Side-chain edits in a minibinder against a CENP-V/GFA domain protein

The target was a bacterial CENP-V/GFA domain-containing protein, and the sequence used may represent one domain of it.

Target sequence: MLNGSCLCGRVAYTVDGPLADVVNCHCAMCRKAHGAAFRTRATVRAEHFAFVRGESDITWYSSSPGNYRGFCSACGTPLLSRFDQTPDVYALPLGALDDDPGVKAACHVYVAHKAPWHDITDDLPRHPEGRPGH

The binding site spanned several strands and their adjoining loops, offering aromatic and aliphatic side chains, exposed backbone groups and a scattering of charges. The binder was a 76-residue minibinder that met this surface with two helices.

Starting binder sequence: DELLIQLIPSLFETKRKIKETKRKIKALEAKGPSGREARELARLKSHLRFLQKQFKKKKIFIKRKAKREAEKAARA

Predicted structure:
């Protein structure tokens, strides 16, 4: 069981199941949403995820129809993404986890949009856009 | 159990938010919404489905934890 929380501690969640599809996303939306060079995120089945504190303190931003990014209304920490087209799977940014998930990114995606001030130095596969077939 | 102490208040929070979201949906549907209001209605409906999944998940978690605690007490 993994625990996660926002910077100010108002919002907390649990993960009771496997994390999959771990990637470093370099797209512009991920960079802006996280104030970072890239977002490391996993997917998690909805049945394995629950907010356990502060669900009312989450603001859901819609970046496009049916796509929602949840963040703490007090401290701004990005916590979860949900999708109307695939409602049984959430995207989970790893940066808010309080426990080591035991997983690492398998690749970089959207490297065509990589921050110009950041250099990728690992040997992971790099995809200019999304992963083929994803 | 520390998880159980957190989950029970959290279940009530989710239930309250579901009621709130349903009221907003009903009010907006009564207006015959278009444009910006139709997009807001879609966002509220998406949020309601998410909250209902959270509510169901938390009920299952609470039930499983309570069963495990009763089984431990019966062995002592």
């Amino acid at each position: 069981m993994l625990n996660g929380s926002c910077l100010c501690g108002r919002v907390a969640y649990t993960v009771d199941g496997p994390l999959a599809d771990v990637v470093n996303c370099h797209c512009a939306m991920c960079r802006k949403a996280h104030g970072a060079a890239f977002r490391t995120r996993a997917t998690v089945r909805a049945e394995h995820f629950a907010f356990v504190r502060g669900e009312s303190d989450i603001t859901w931003y819609s970046s496009s129809p049916g796509n929602y990014r949840g963040f703490c209304s007090a401290c701004g920490t990005p916590l979860l993404s949900r999708f109307d087209q695939t409602p049984d799977v959430y995207a989970l940014p790893l940066g808010a986890l309080d426990d080591d998930p035991g997983v690492k990114a398998a690749c970089h995606v959207y490297v065509a949009h990589k921050a110009p001030w950041h250099d990728i130095t690992d040997d992971l596969p790099r995809h200019p856009e999304g992963r083929p077939g994803h | 159990d520390e998880l159980l102490i957190q989950l029970i208040p959290s279940l009530f929070e989710t239930k309250r938010k579901i009621k709130e979201t349903k009221r907003k949906i009903k009010a907006l549907e009564a207006k015959g919404p278009s444009g910006r209001e139709a997009r807001e209605l879609a966002r509220l409906k998406s949020h309601l489905r998410f909250l209902q999944k959270q509510f169901k998940k938390k009920k299952i978690f609470i039930k499983r934890k309570a069963k495990r605690e009763a089984e431990k007490a019966a062995r002592a």

In the starting design, helix 1 ran past target M1 and the stretch from F51 to S56. Helix 2 lay across target E47 to F51 and reached W60, Y68 and the region from L80 to Y90. All structures and binding effects described here were computed, and none was measured.

1. The first mutant combined H47->E and Q54->R, and predicted binding was sharply down from the starting design. Binder H47 had packed against and hydrogen bonded to target W60, while binder Q54 had bonded to the backbone of target F49 and F51 and rested on A50. The mutant could not be placed reliably on the target, so its new contacts were unknown. Either edit could have disturbed these polar pairings, and neither was kept.

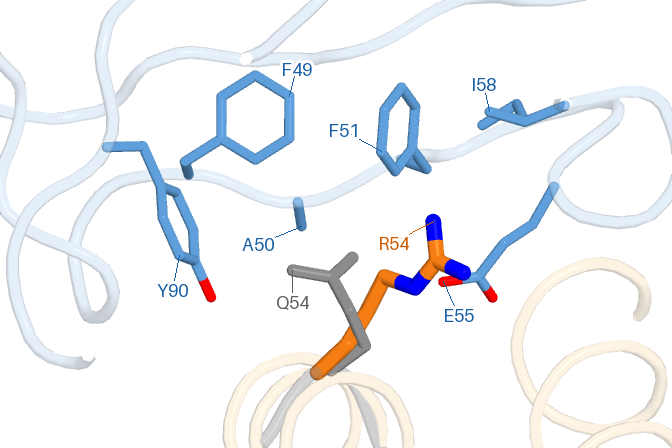
Q54->R overlaid on the earlier pose, with the old side chain gray, the new one orange and target residues, including F49, A50 and F51, blue. Here and below, any dashes link polar atoms that lie close in one sampled model; the description keeps to bonds found in a majority of the models.

2. Q54->Y was compared with the best design so far, still the starting one, and the computed outcome was strongly negative for binding. No dependable binding arrangement emerged. A glutamine amide can both donate and accept hydrogen bonds, which suits the exposed backbone of target F49 and F51. A bulky tyrosine probably could not reproduce that geometry.

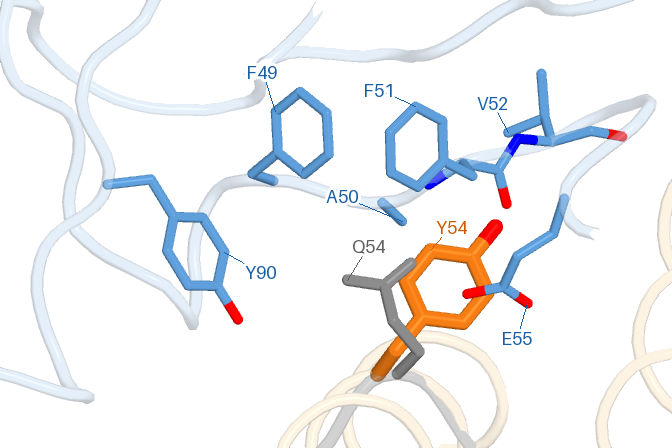
Q54->Y overlaid on the earlier pose, near target F49, A50, F51 and Y90.

3. The predicted effect of L3->K on affinity was highly detrimental. Binder L3 had rested against target M1, a pairing of two nonpolar side chains, and with lysine the position of the binder became uncertain. A charged group may have been a poor match for that patch, although so modest a contact did not fully explain so large a loss.

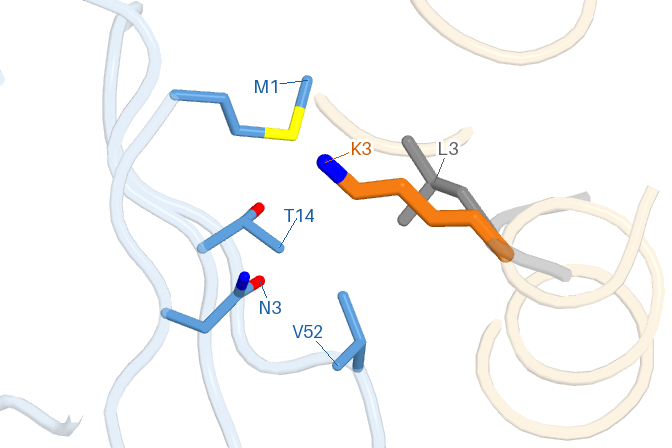
L3->K overlaid on the earlier pose, near target M1, T14 and V52.

4. The binder bearing K53->R was predicted to engage the target more tightly than the best design so far. Binder K53 had lain against target P87 and formed a salt bridge with D88. Arginine kept the P87 contact but lacked the bridge, while binder K57 gained a salt bridge to target D16. This exchange did not clearly explain the gain, which may have involved a small adjustment along helix 2. The edit was carried forward.

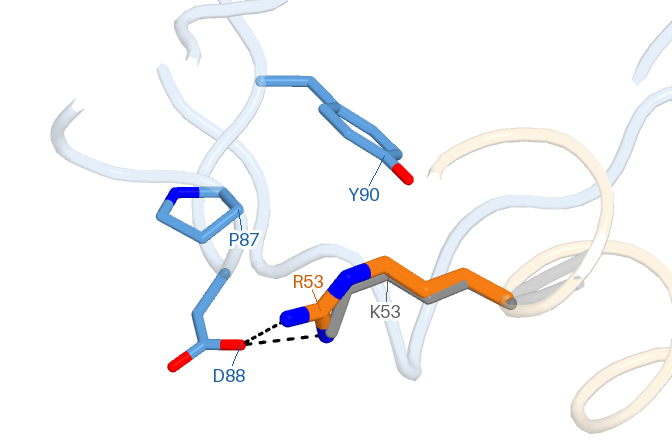
K53->R beside target P87, D88 and Y90.

5. With S46->K introduced, the modelled affinity fell steeply. Binder S46 had sat against target Y68 and hydrogen bonded to R82 and D84, with its own backbone also bonding to R82. The mutant had no trustworthy bound structure. Serine's short hydroxyl apparently fitted this polar network better than a long, positive side chain, which might also have been repelled by target R82.

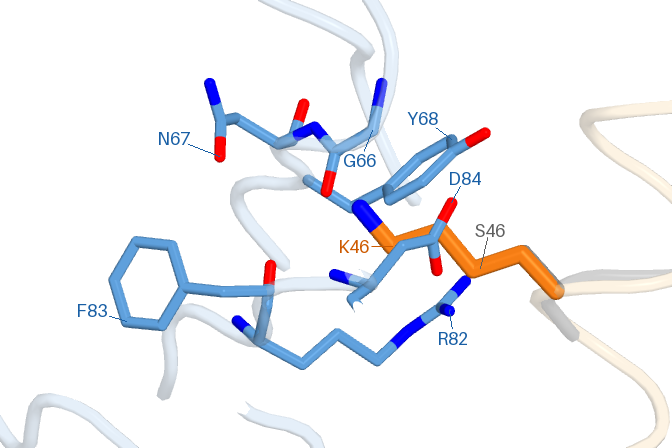
S46->K overlaid on the earlier pose, near target Y68, R82 and D84.

6. For L7->Y with E13->H, predicted affinity showed a large decline from the best design so far. Binder L7 had only grazed target V52, whereas binder E13 had contacted target E55 and hydrogen bonded to both the backbone and side chain of S56. The new contacts could not be assigned with confidence. A weaker hold on that loop or crowding by tyrosine was plausible, but the pair did not separate these causes.

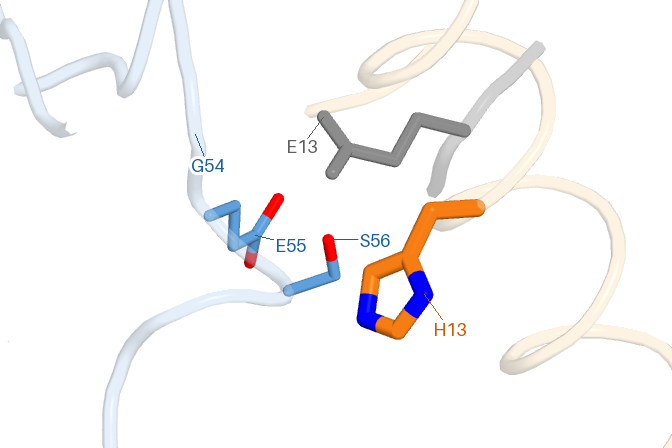
E13->H beside target G54, E55 and S56.

7. The call for S46->K with F50->Y was that predicted binding was far down. Binder F50 had nestled among target F51, W60, L80, R82 and Y90, and the mutant found no reliable placement. A tyrosine hydroxyl could be costly to bury in that largely nonpolar pocket. However, S46->K had already been very damaging alone, so this mutant said little about tyrosine itself.

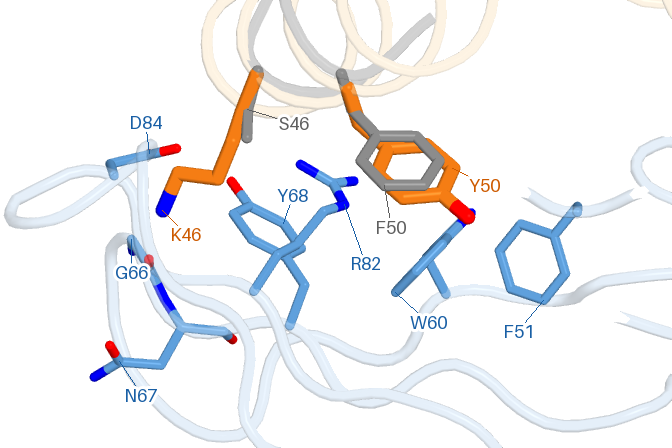
S46->K and F50->Y overlaid on the earlier pose, near target F51, W60, Y68 and R82.

8. H47->E alone gave a computed outcome that was strongly negative for binding. Histidine had packed against target W60 in the best design so far, and glutamate still did, so the contacts did not explain the loss. One possibility is that a carboxylate, which prefers water, was a poorer neighbor for the tryptophan ring than an imidazole. This edit could have accounted for much of the first mutant's decline.

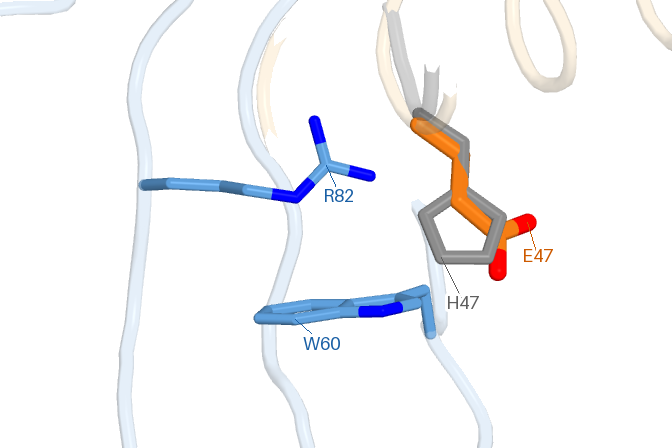
H47->E beside target W60 and R82.

9. The expected effect of R43->F on affinity was severely detrimental. Binder R43 had leaned on target Y68, and after the edit the complex could not be modelled with confidence. Although two aromatic rings can pack well, this spot seemed to prefer the reach, flexibility or charge of arginine.

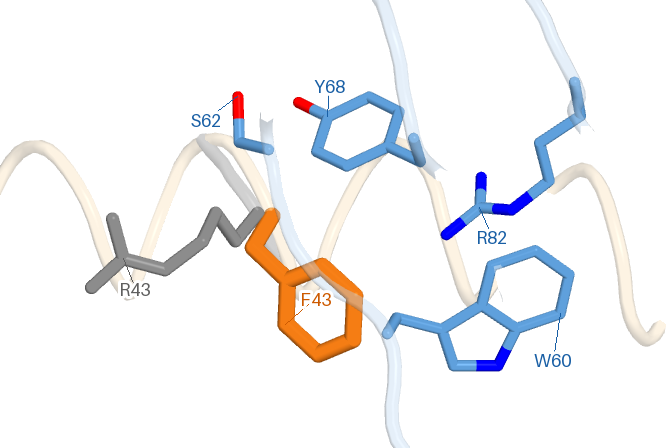
R43->F near target W60, S62, Y68 and R82.

10. The binder bearing R53->H and F61->I was predicted to engage the target less tightly than the best design so far. Binder R53 had contacted target P87, but histidine merely brushed A46, E47 and Y90. Binder F61 had rested on target D16, but isoleucine made no lasting contact. Both replacements had less reach, which probably outweighed a new contact between binder K57 and target A50.

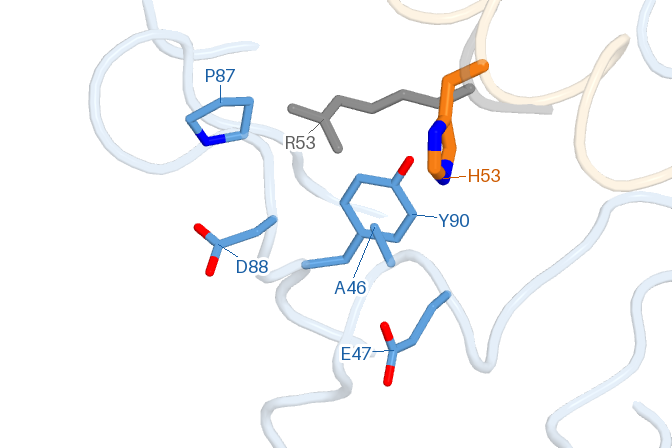
R53->H near target A46, E47, P87 and Y90.

11. With K57->N introduced, the predicted affinity rose. Lysine had formed a salt bridge with target D16, bonded to the E47 backbone and packed against E47 and H48. Asparagine stayed against E47 and hydrogen bonded to the backbone of target A46 and F49. Binder L3 and F61 also gained contact with target T14, and binder R53 moved from target P87 to A46. A short amide matched to exposed backbone was apparently worth more here than a flexible charge pair. The edit was carried forward alongside K53->R.

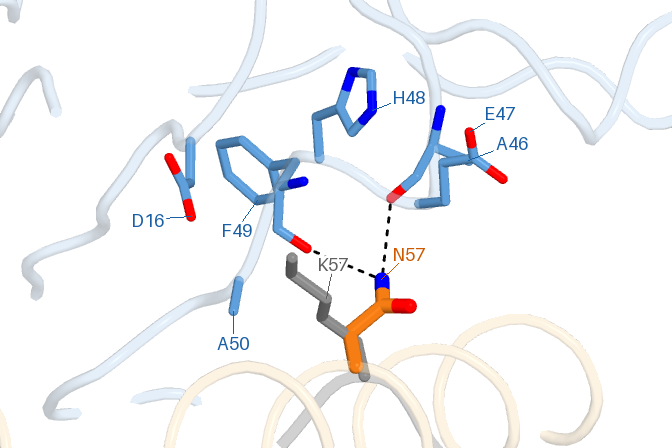
K57->N near target D16, A46, E47 and F49.

12. For Q54->V with N57->I, computed affinity declined greatly from the best design so far. The two binder amides had together bonded to the backbone of target A46, F49 and F51, and without them no convincing complex was obtained. Valine and isoleucine side chains cannot form hydrogen bonds, which was a likely cause, though the share of each edit was unknown.

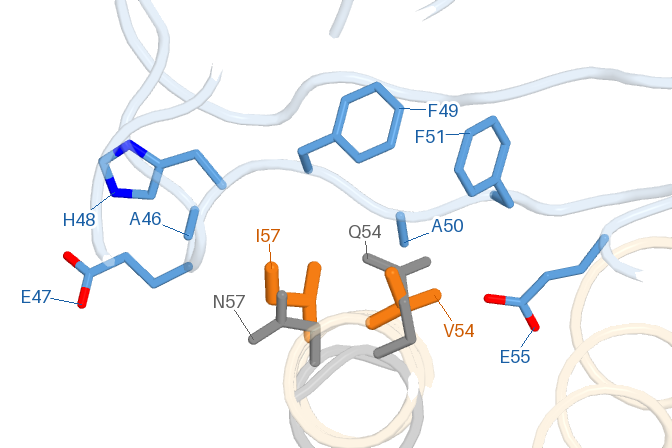
Q54->V and N57->I overlaid on the earlier pose, near target A46, E47, F49 and F51.

13. The call for K17->M with K65->Y was that predicted binding was up. Binder K17 had only skimmed target S56, while methionine packed against both E55 and S56. Binder K65 had lacked a stable partner, while tyrosine lay against target M1 and hydrogen bonded to D16. Binder L3, E13 and K58 also gained packing with target V52, G54 and F51, respectively. Both edits seemed to extend the interface, so neither could take sole credit, and both were carried forward.

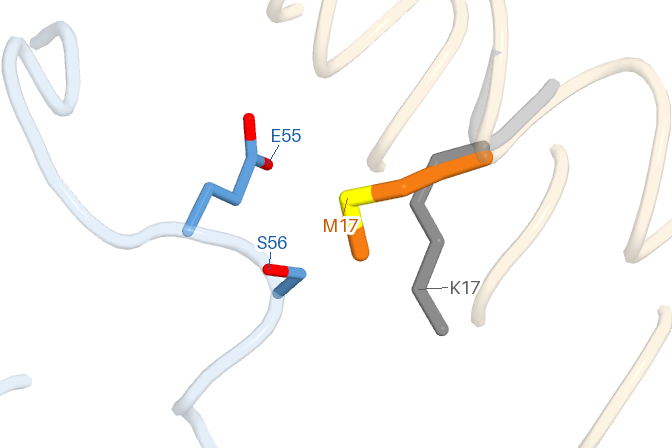
K17->M beside target E55 and S56.

14. L51->Y with R68->Y gave a computed outcome that was negative for binding. Binder L51 had made glancing contact with target E55, and tyrosine added only a light touch on W60. Binder position 68 had no steady partner before or after. Binder H47 gained contacts with target Y68 and R82, while binder L3 lost target V52. These mixed changes did not clearly explain the decline, but neither new ring found a snug seat.

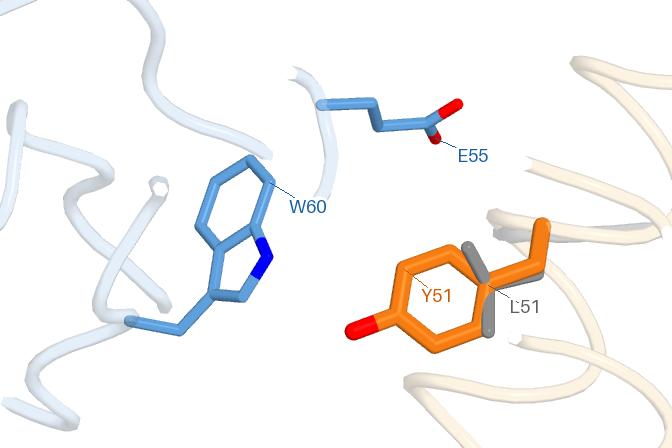
L51->Y beside target E55 and W60.

15. The predicted effect of S10->A with S46->R on affinity was detrimental. Alanine kept binder position 10 against target V52 but lost the hydrogen bond to the F51 backbone. Arginine at binder position 46 bonded to target Y68 in place of serine's network with R82 and D84. Among other shifts, binder Q54 gained bonds to target E55 and Y90, while binder R43 lost target Y68. The new contacts probably failed to repay the loss of the serines' bonds.

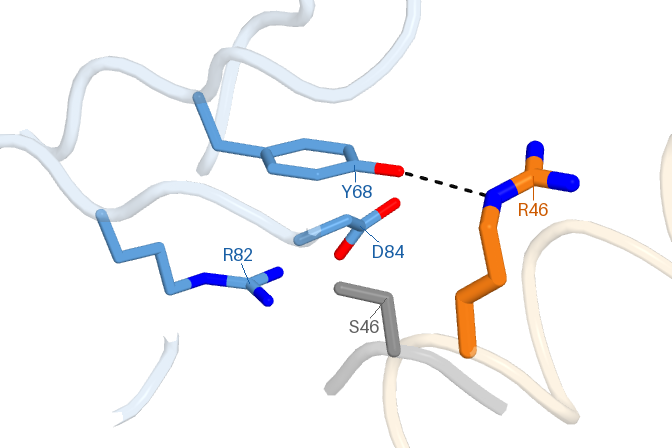
S46->R beside target Y68, R82 and D84.

16. The binder bearing Q6->W was expected to engage the target about as tightly as the best design so far. Glutamine had touched target V52 and hydrogen bonded to target R53, whereas tryptophan packed against both. Elsewhere, binder R53 gained a bond to the target P87 backbone, and binder E13 lost contact with target G54. Gains and losses appeared to cancel, and Q6 was retained.

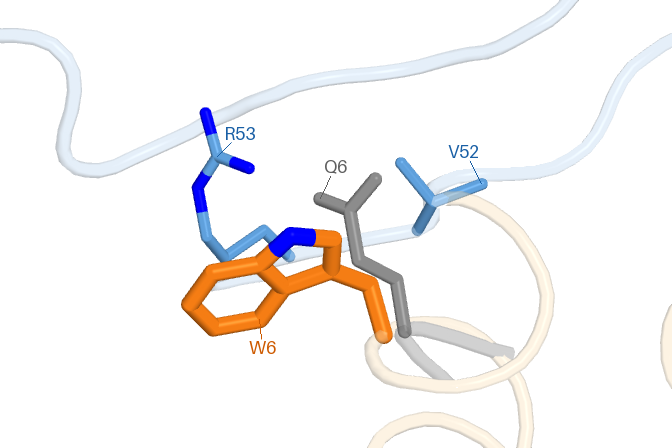
Q6->W beside target V52 and R53.

17. With E13->H and Q54->R introduced, the modelled affinity fell sharply. Histidine kept a hydrogen bond to target S56 but lost glutamate's packing along that loop and its bonds to the E55 and S56 backbone. Arginine bonded to target Y90 and the backbone of A46 and F49, and packed among F49, F51 and Y90, but gave up the F51 backbone bond. Binder L3 and Q6 also lost target V52, suggesting that helix 1 had loosened despite new contacts on helix 2. Neither edit was kept.

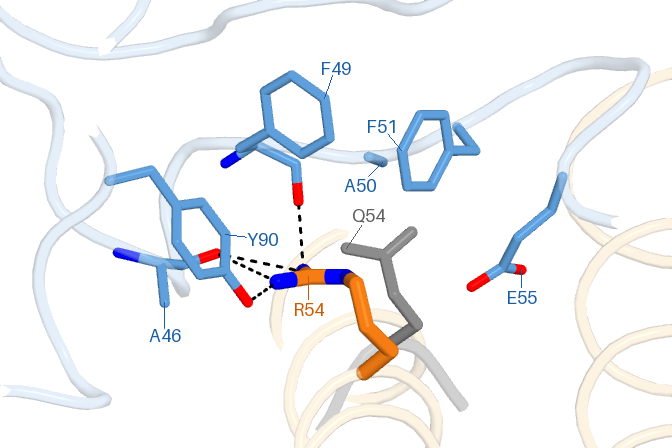
Q54->R near target A46, F49, F51 and Y90.

The best design overall was mutant 13, which carried K17->M, K53->R, K57->N and K65->Y. Its predicted binding was far better than that of the starting design, and its interface was modelled with confidence.

Final binder sequence: DELLIQLIPSLFETKRMIKETKRKIKALEAKGPSGREARELARLKSHLRFLQRQFKNKKIFIKRYAKREAEKAARA

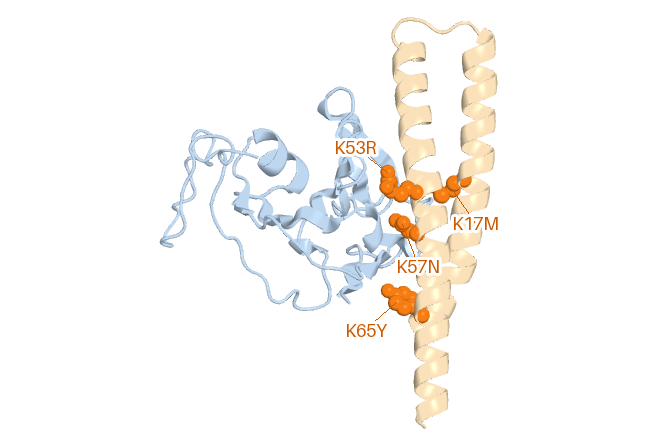
The whole final complex, with the target pale blue, the binder pale orange and the side chains that differ from the start as orange spheres.

Taken together, the predictions favored a binder with a nonpolar anchor flanked by closely fitted hydrogen bonds. On helix 2, binder F50 filled the pocket formed by target F51, W60, L80, R82 and Y90, although it was never edited alone. The amides of binder Q54 and N57 suited the exposed backbone of target A46, F49 and F51. Binder position 46 favored a small hydroxyl next to target R82 and D84, position 47 a histidine against target W60, and position 43 an arginine against target Y68. Arginine was also preferred at binder position 53, where in the final design it touched target A46 and formed a salt bridge with D88.

On helix 1, the favored design kept a nonpolar L3 near target M1 and V52, and used S10 and E13 to bond to target backbone, while position 6 accepted glutamine or tryptophan. Binder M17 and Y65, favored as a pair, broadened the packing, and binder F61 covered the patch around target T14 and D16. The predictions argued against long positive side chains at binder position 46, lysine at 3, phenylalanine at 43, glutamate at 47, replacing the amides at 54 and 57, and adding aromatic rings where the target offered them little to rest on.